Fitting a minibinder to a DUF4166 domain-containing protein

An oily protein surface poses an awkward chemical problem. It offers plenty of nonpolar area to hide from water, but few charges or hydrogen-bonding side chains to fix a partner in one orientation. The site on this target, a DUF4166 domain-containing protein from unclassified Alphaproteobacteria, was such a surface, lined with leucine, phenylalanine, tryptophan and proline.

The target sequence: MLAARARACRPAVVSLYRRLLGSDFDRLPPLLRDMHAGDAVLTAAGEAVVERGANRLARLLASAAGFPPAGRYGLQVTFTPTGDAEVWTRRYGDHVMTSRLAAQRGRLVERFGPFRFAFTLTADAAGLAQHDAGWWCLGVPLPRWLGPRTLAREWQADGRFCLDVAIELPLLGLMVAYRGWLVPIGAASEA

The starting minibinder, 63 residues long: MDDDDDDDDDDDDDSGQSRRSRKRFRKFFRLFKAYLKEIEDYFEDNGDDGDIEFLKALSALLA

In silico complex, binder last:
Amino acid sequence: MLAARARACRPAVVSLYRRLLGSDFDRLPPLLRDMHAGDAVLTAAGEAVVERGANRLARLLASAAGFPPAGRYGLQVTFTPTGDAEVWTRRYGDHVMTSRLAAQRGRLVERFGPFRFAFTLTADAAGLAQHDAGWWCLGVPLPRWLGPRTLAREWQADGRFCLDVAIELPLLGLMVAYRGWLVPIGAASEA
Amino acid sequence: MDDDDDDDDDDDDDSGQSRRSRKRFRKFFRLFKAYLKEIEDYFEDNGDDGDIEFLKALSALLA
Repeated sequence: MLAARARACRPAVVSLYRRLLGSDFDRLPPLLRDMHAGDAVLTAAGEAVVERGANRLARLLASAAGFPPAGRYGLQVTFTPTGDAEVWTRRYGDHVMTSRLAAQRGRLVERFGPFRFAFTLTADAAGLAQHDAGWWCLGVPLPRWLGPRTLAREWQADGRFCLDVAIELPLLGLMVAYRGWLVPIGAASEA
Repeated sequence: MDDDDDDDDDDDDDSGQSRRSRKRFRKFFRLFKAYLKEIEDYFEDNGDDGDIEFLKALSALLA
């Protein structure tokens, strides 16, 4: 064993996504693996288009959840490893969303106030997909038929990290959708 | 100053953002309760009695 070789190699720096995906992590396209490496602070920049649904309550919920209004934005995302979790700071123009992501029992978990949302991840050469896997309020599990339905994908195309997310609410329809692309800071810029 | 809920005087260097996040969470809760009421009304017309009682219990917990 290379016992106590270096403190900088502590397990606390182990990639969140590698822990969640296991060997499937290595099936991801290279840029997705780089973006989810989780071994250092990484910043990426690009563009995103944000859409909102038509239902008034869904639109208000989206705003209260911190999603930007519909529009086209410059997007900057910083991935900050923090212990066994990651903090994602998304900047859509002047709007900032901060999320803390962790692993629990093989699932990606995100807290939002008293709410907790869990997702399973799948990965292959085509990219990464995220699937709803439960949600809670104040520790009480909530039924899936009541919760948001999330379609989330990431893939690599044309040297870019691409993403597509849609969140729908039962009865109310689409809450928010956003799609876009990122490249790591320091990559050749698109001209 | 650490007593304002809607002010930029939080202990964190992102204090204004943190306070705005808490205010957004409170607003989100009010809207979420409105959403539960919408679903409850839908189920009163078409739904399961067990689902309605769950929704009422959840609303009370969030009160």

All structures and binding effects described here were computed, not measured.

The binder had an aspartate-rich tail followed by two helices. The first helix laid a row of aromatic side chains and leucines across the site, while the second covered the target's stretch from V140 to L146. A script chose the edits, and each mutant was built on and compared with the current lead, the best design up to that point.

The D51M mutant showed sharply reduced binding in the prediction. D51, in the binder's second helix, had rested against the target's W145, and with methionine there the complex could not be modelled reliably. The position may need a more polar residue, though no dependable structure was available to show why. The starting design remained the lead.

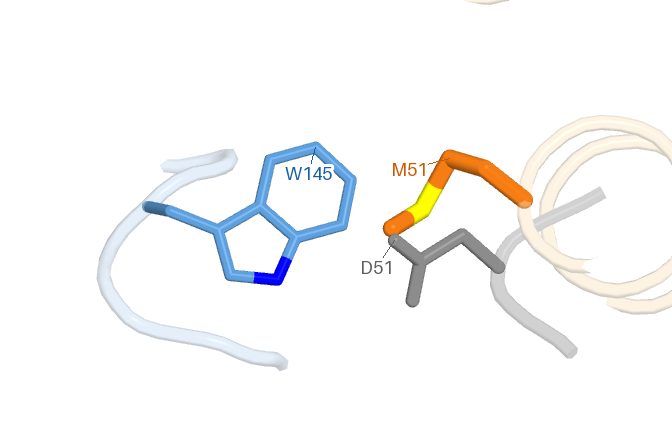
D51M beside the target's W145, with the old side chain in gray, the new one in orange and the target residue in blue. Each close-up shows one of several predicted models, with close polar atoms joined by dashes; the text counts only contacts that most of the models share.

The binder was next altered by D3Y, and its predicted grip tightened. Neither aspartate nor tyrosine at this tail position kept a steady hold on the target. The binder's K27 gained a contact with the target's A64, but how a tail edit would cause that was unclear. D3Y was carried forward.

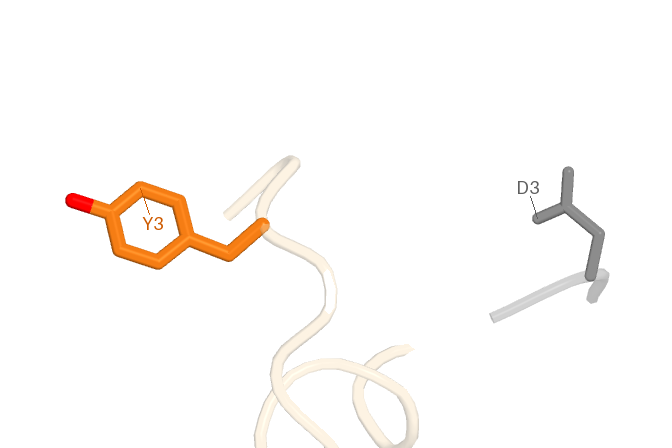
D3Y, with the old binder laid onto the new pose and no target residue near enough to draw.

In the D6I mutant, the modelled association was about as strong as in the current lead. Position 6, also in the tail, had no lasting partner before or after. The binder's Y3 now touched the target's R56 and L57, without evident benefit, and the edit was dropped.

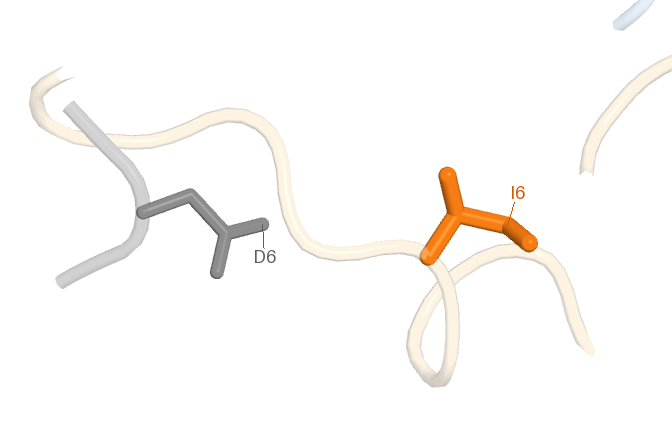
D6I, with the old binder overlaid on the new pose and no target residue within drawing range.

Modelling F32Y suggested essentially unchanged binding. In the first helix, F32 had sat against the target's F115 and W135. Tyrosine kept F115 but traded W135 for the target's L61, and among other shifts the binder's Y35 lost its hydrogen bond to the backbone of target L146. Gains and losses may have cancelled, and F32 stayed.

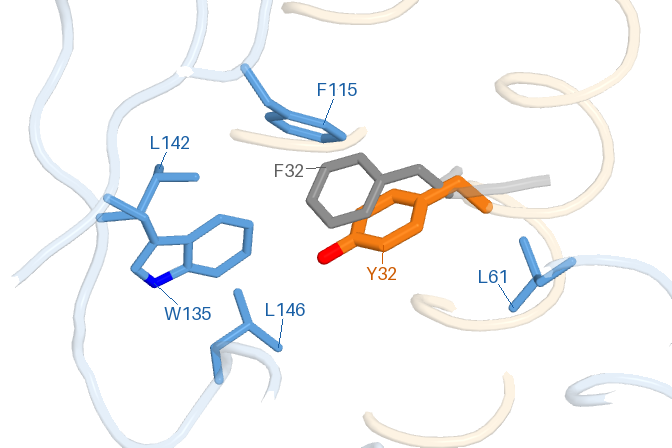
F32Y among the target's L61, F115, W135, L142 and L146.

Judged against the current lead, F25M conferred no real change in predicted binding. Methionine covered the target's F112 and G113 just as phenylalanine had, suggesting that this first-helix position could use a flexible nonpolar chain as well as a ring. The edit was not kept.

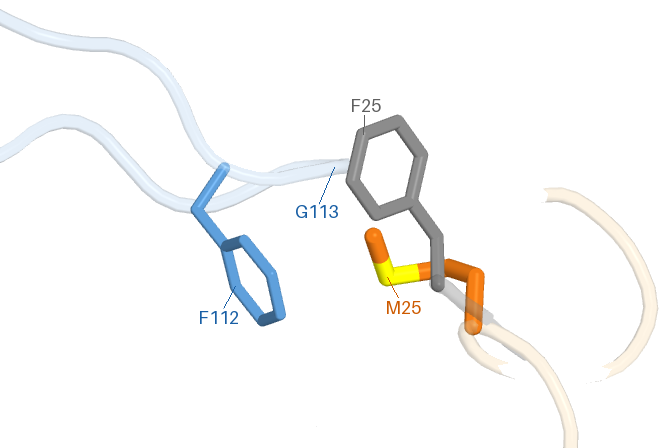
F25M next to the target's F112 and G113.

The D51S mutant showed reduced binding in the model. Serine lost the contact that aspartate had made with the target's W145, and a contact gained between binder L61 and target V140 did not compensate. Polarity alone seemed insufficient, perhaps because serine is too short or lacks a charge. The lead was unchanged.

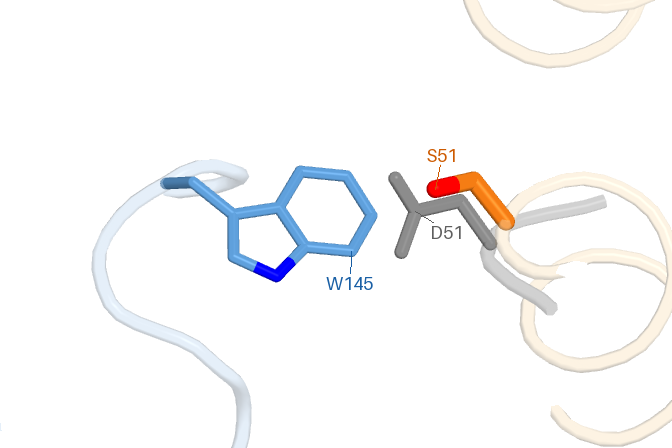
D51S shown with the target's W145.

The binder was altered by F43Y, which left its computed grip much as it was. Either ring at this first-helix position leaned on the target's W145. Meanwhile the target's P170 lost its contacts with binder Y35, including a backbone hydrogen bond, and met binder I39 instead. The added hydroxyl appeared tolerated, but the mutant did not replace the lead.

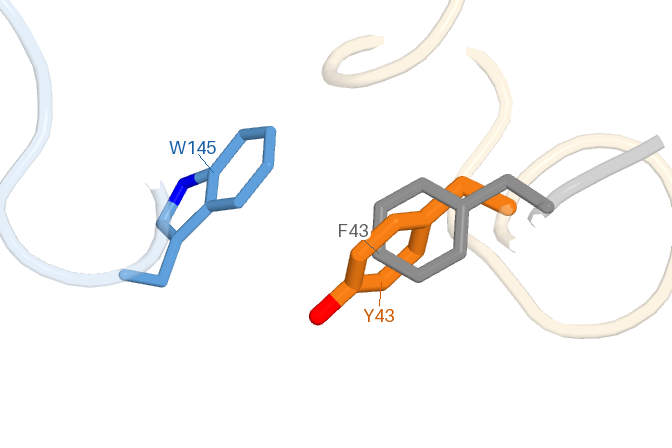
F43Y alongside the target's W145.

In the E38G mutant, predicted binding was far weaker than in the current lead. The binder's E38 had only grazed the target's L57 and L171, yet the glycine version had no trustworthy placement. Such light contacts hardly explained the loss. Glycine makes a backbone flexible, so it may have destabilized the first helix, which carried most of the interface. E38 stayed.

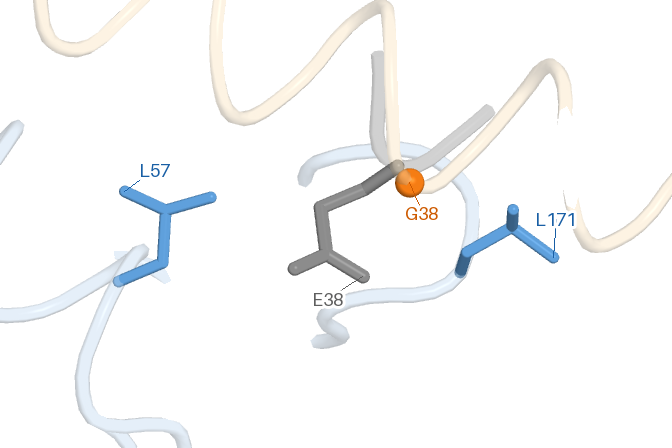
E38G near the target's L57 and L171.

Modelling F32W suggested much poorer binding. Phenylalanine had fitted against the target's F115 and W135, whereas tryptophan yielded no credible bound structure. Since tyrosine had been tolerated here, the likeliest reading was that the pocket had room for a single ring but not a fused pair. The edit was discarded.

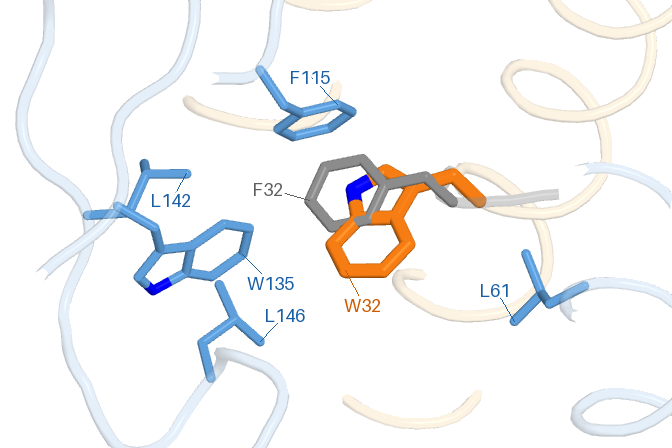
F32W surrounded by the target's L61, F115, W135, L142 and L146.

Against the current lead, L58Y conferred diminished binding in the prediction. This second-helix leucine had touched the target's L142, and tyrosine reached V140 as well. Elsewhere, binder K27 left target A64, and binder Y35 exchanged its nonpolar contact with target P170 for one with L57. The larger, more polar side chain may have disturbed the overall fit, and leucine was retained.

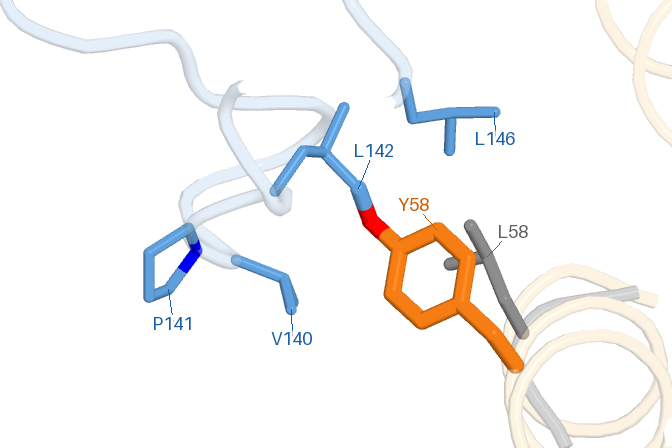
L58Y with the target's V140, P141, L142 and L146.

The D51R mutant showed improved predicted binding. Arginine kept the contact with the target's W145, although binder Y35 no longer lay against target P170. Arginine's flat, positive tip often pairs well with a tryptophan ring. With methionine and serine both having fared worse than aspartate, the position seemed to favor a charged side chain able to reach W145. D51R joined D3Y in the lead.

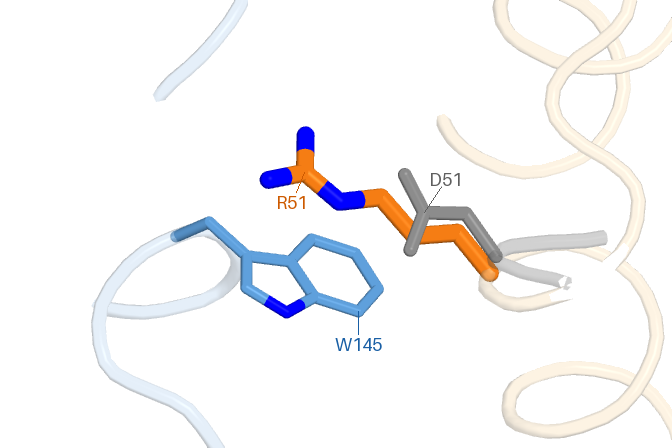
D51R next to the target's W145.

The binder was then altered by D5S and F43Y together, and its modelled grip tightened. Tail position 5 had no stable target contact either way, and Y43 met the target's W145 as F43 had, so the contacts did not explain the gain. F43Y alone had been neutral, but on an earlier lead, and D5S was not tried alone, so neither could take the credit. Both were carried forward.

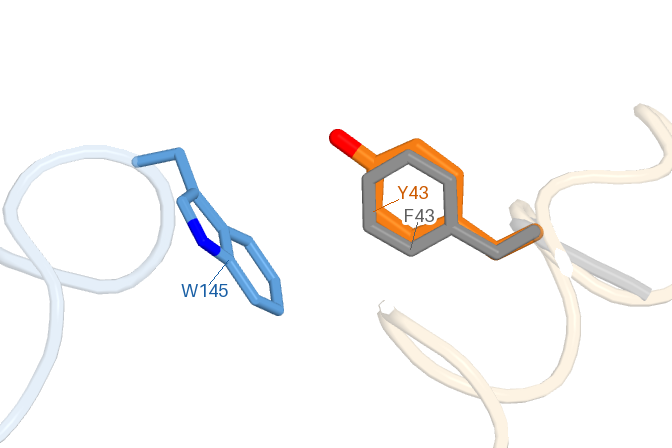
The F43Y edit beside the target's W145.

In the F29M mutant, computed binding was about as strong as in the current lead. Methionine in this first-helix position kept phenylalanine's contacts with the target's P114 and F115, although the binder shifted on the site. Nonpolar bulk apparently sufficed here, but the edit was not adopted.

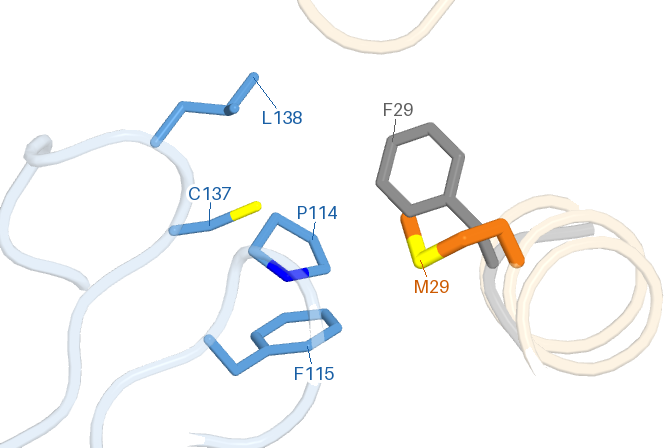
F29M with the target's P114, F115, C137 and L138.

Modelling L55E suggested far poorer binding. L55, in the second helix, had nestled against the target's W145 and L146, and with glutamate no reliable arrangement emerged. Burying a carboxylate against oily side chains strips away its water and offers little in return, which probably accounted for the loss. L55 stayed.

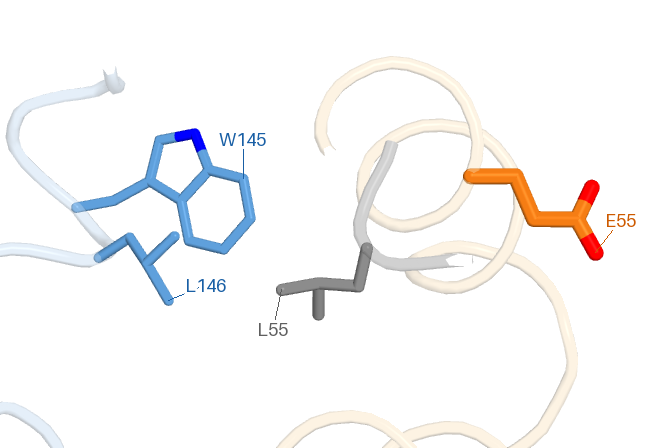
L55E near the target's W145 and L146, with the mutant laid onto the earlier design's pose.

Retried on the current lead, D6I conferred no appreciable change in predicted binding. The isoleucine, like the aspartate, found no steady partner. Binder Y3 again met the target's R56 and L57, and binder D4 formed a salt bridge with R56. Pinning down a flexible tail may cost as much as such contacts return. The edit was left out.

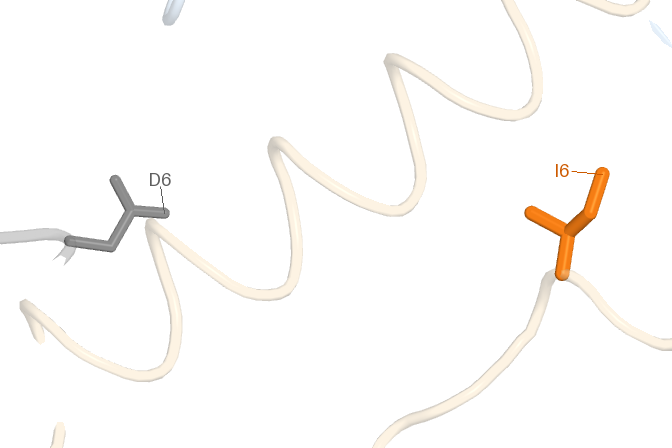
D6I, with the old binder superimposed on the new pose and no target residue close enough to show.

The Y35F mutant showed roughly unchanged binding in the model. Y35, in the first helix, had hydrogen-bonded to the backbone of the target's L146 and touched L146, L169 and L172. Phenylalanine gave up that bond and lay against L146, P170 and L172, suggesting that the ring mattered more than its hydroxyl. The lead kept tyrosine.

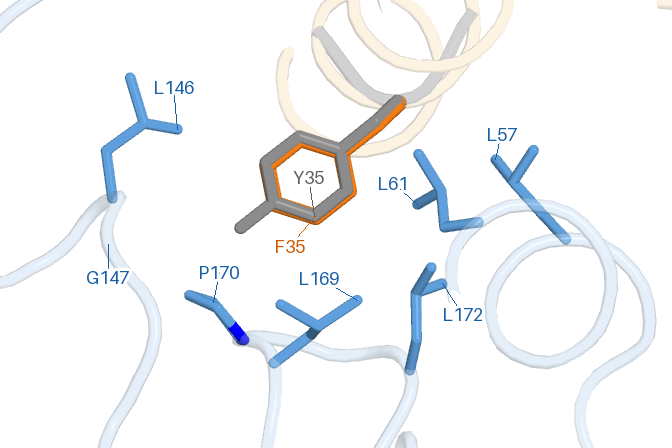
Y35F among the target's L57, L61, L146, G147, L169, P170 and L172.

The binder was altered by I39V, and its predicted grip stayed much the same. Valine, one carbon smaller, still reached the target's L146 and L171 from the first helix, so the extra carbon seemed dispensable. With nothing gained, isoleucine remained.

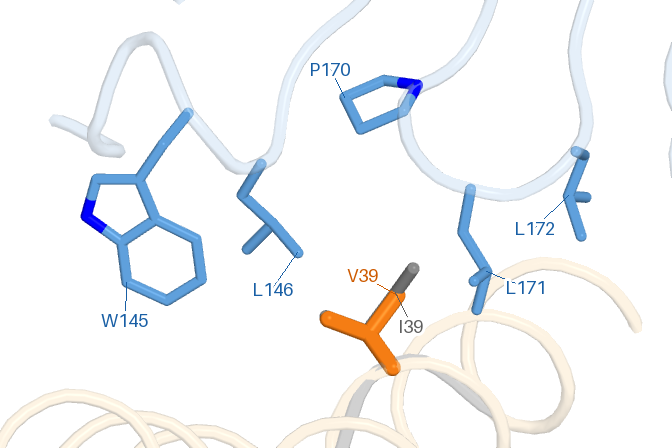
I39V with the target's W145, L146, P170, L171 and L172.

In the F25M mutant, remade on the current lead, modelled binding was about as strong as before. Methionine preserved the contacts with the target's F112 and G113 and added P114. It again looked like an adequate substitute for the ring, and was not kept.

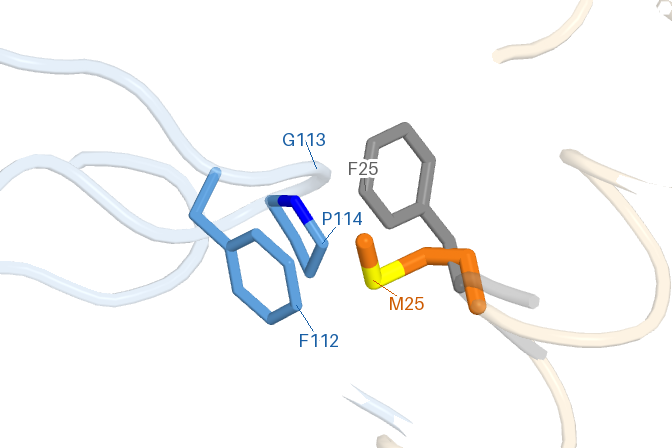
F25M beside the target's F112, G113 and P114.

The best design overall carried D3Y, D5S, F43Y and D51R. It was predicted to bind far better than the starting design, and its interface was modelled with confidence.

The final sequence: MDYDSDDDDDDDDDSGQSRRSRKRFRKFFRLFKAYLKEIEDYYEDNGDDGRIEFLKALSALLA

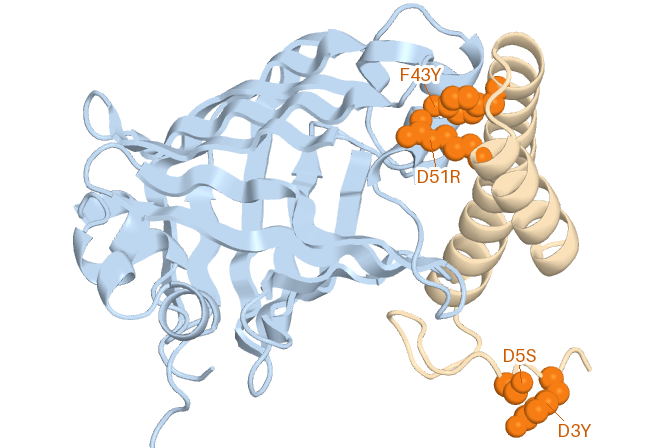
The whole final complex, with the target in pale blue, the binder in pale orange and side chains that differ from the start as orange spheres.

Taken together, the predictions favored a broad nonpolar face on intact helices. In the binder's first helix, F28 and L31 covered the target helix around L61, while F25, F29 and F32 met the target's F112 to F115 stretch and W135. Binder Y35, L36, I39 and Y42 covered the target's L146 and L169 to L172 region. Several of these positions were never edited, so their importance rested on modelled contacts alone. Methionine served at binder position 25 or 29, valine at 39, and either phenylalanine or tyrosine at 32, 35 and 43.

In the second helix, facing the target's L142 to L146, the predictions favored leucine at 55 and 58, and arginine at 51 beside the target's W145. The preferred tail carried Y3 and S5, for reasons the contacts left unclear, and its D8 formed a salt bridge with the target's R111. The choices that the predictions argued against were tryptophan at binder position 32, tyrosine at 58, glycine within the helix at 38, a negative charge at 55, and methionine or serine at 51.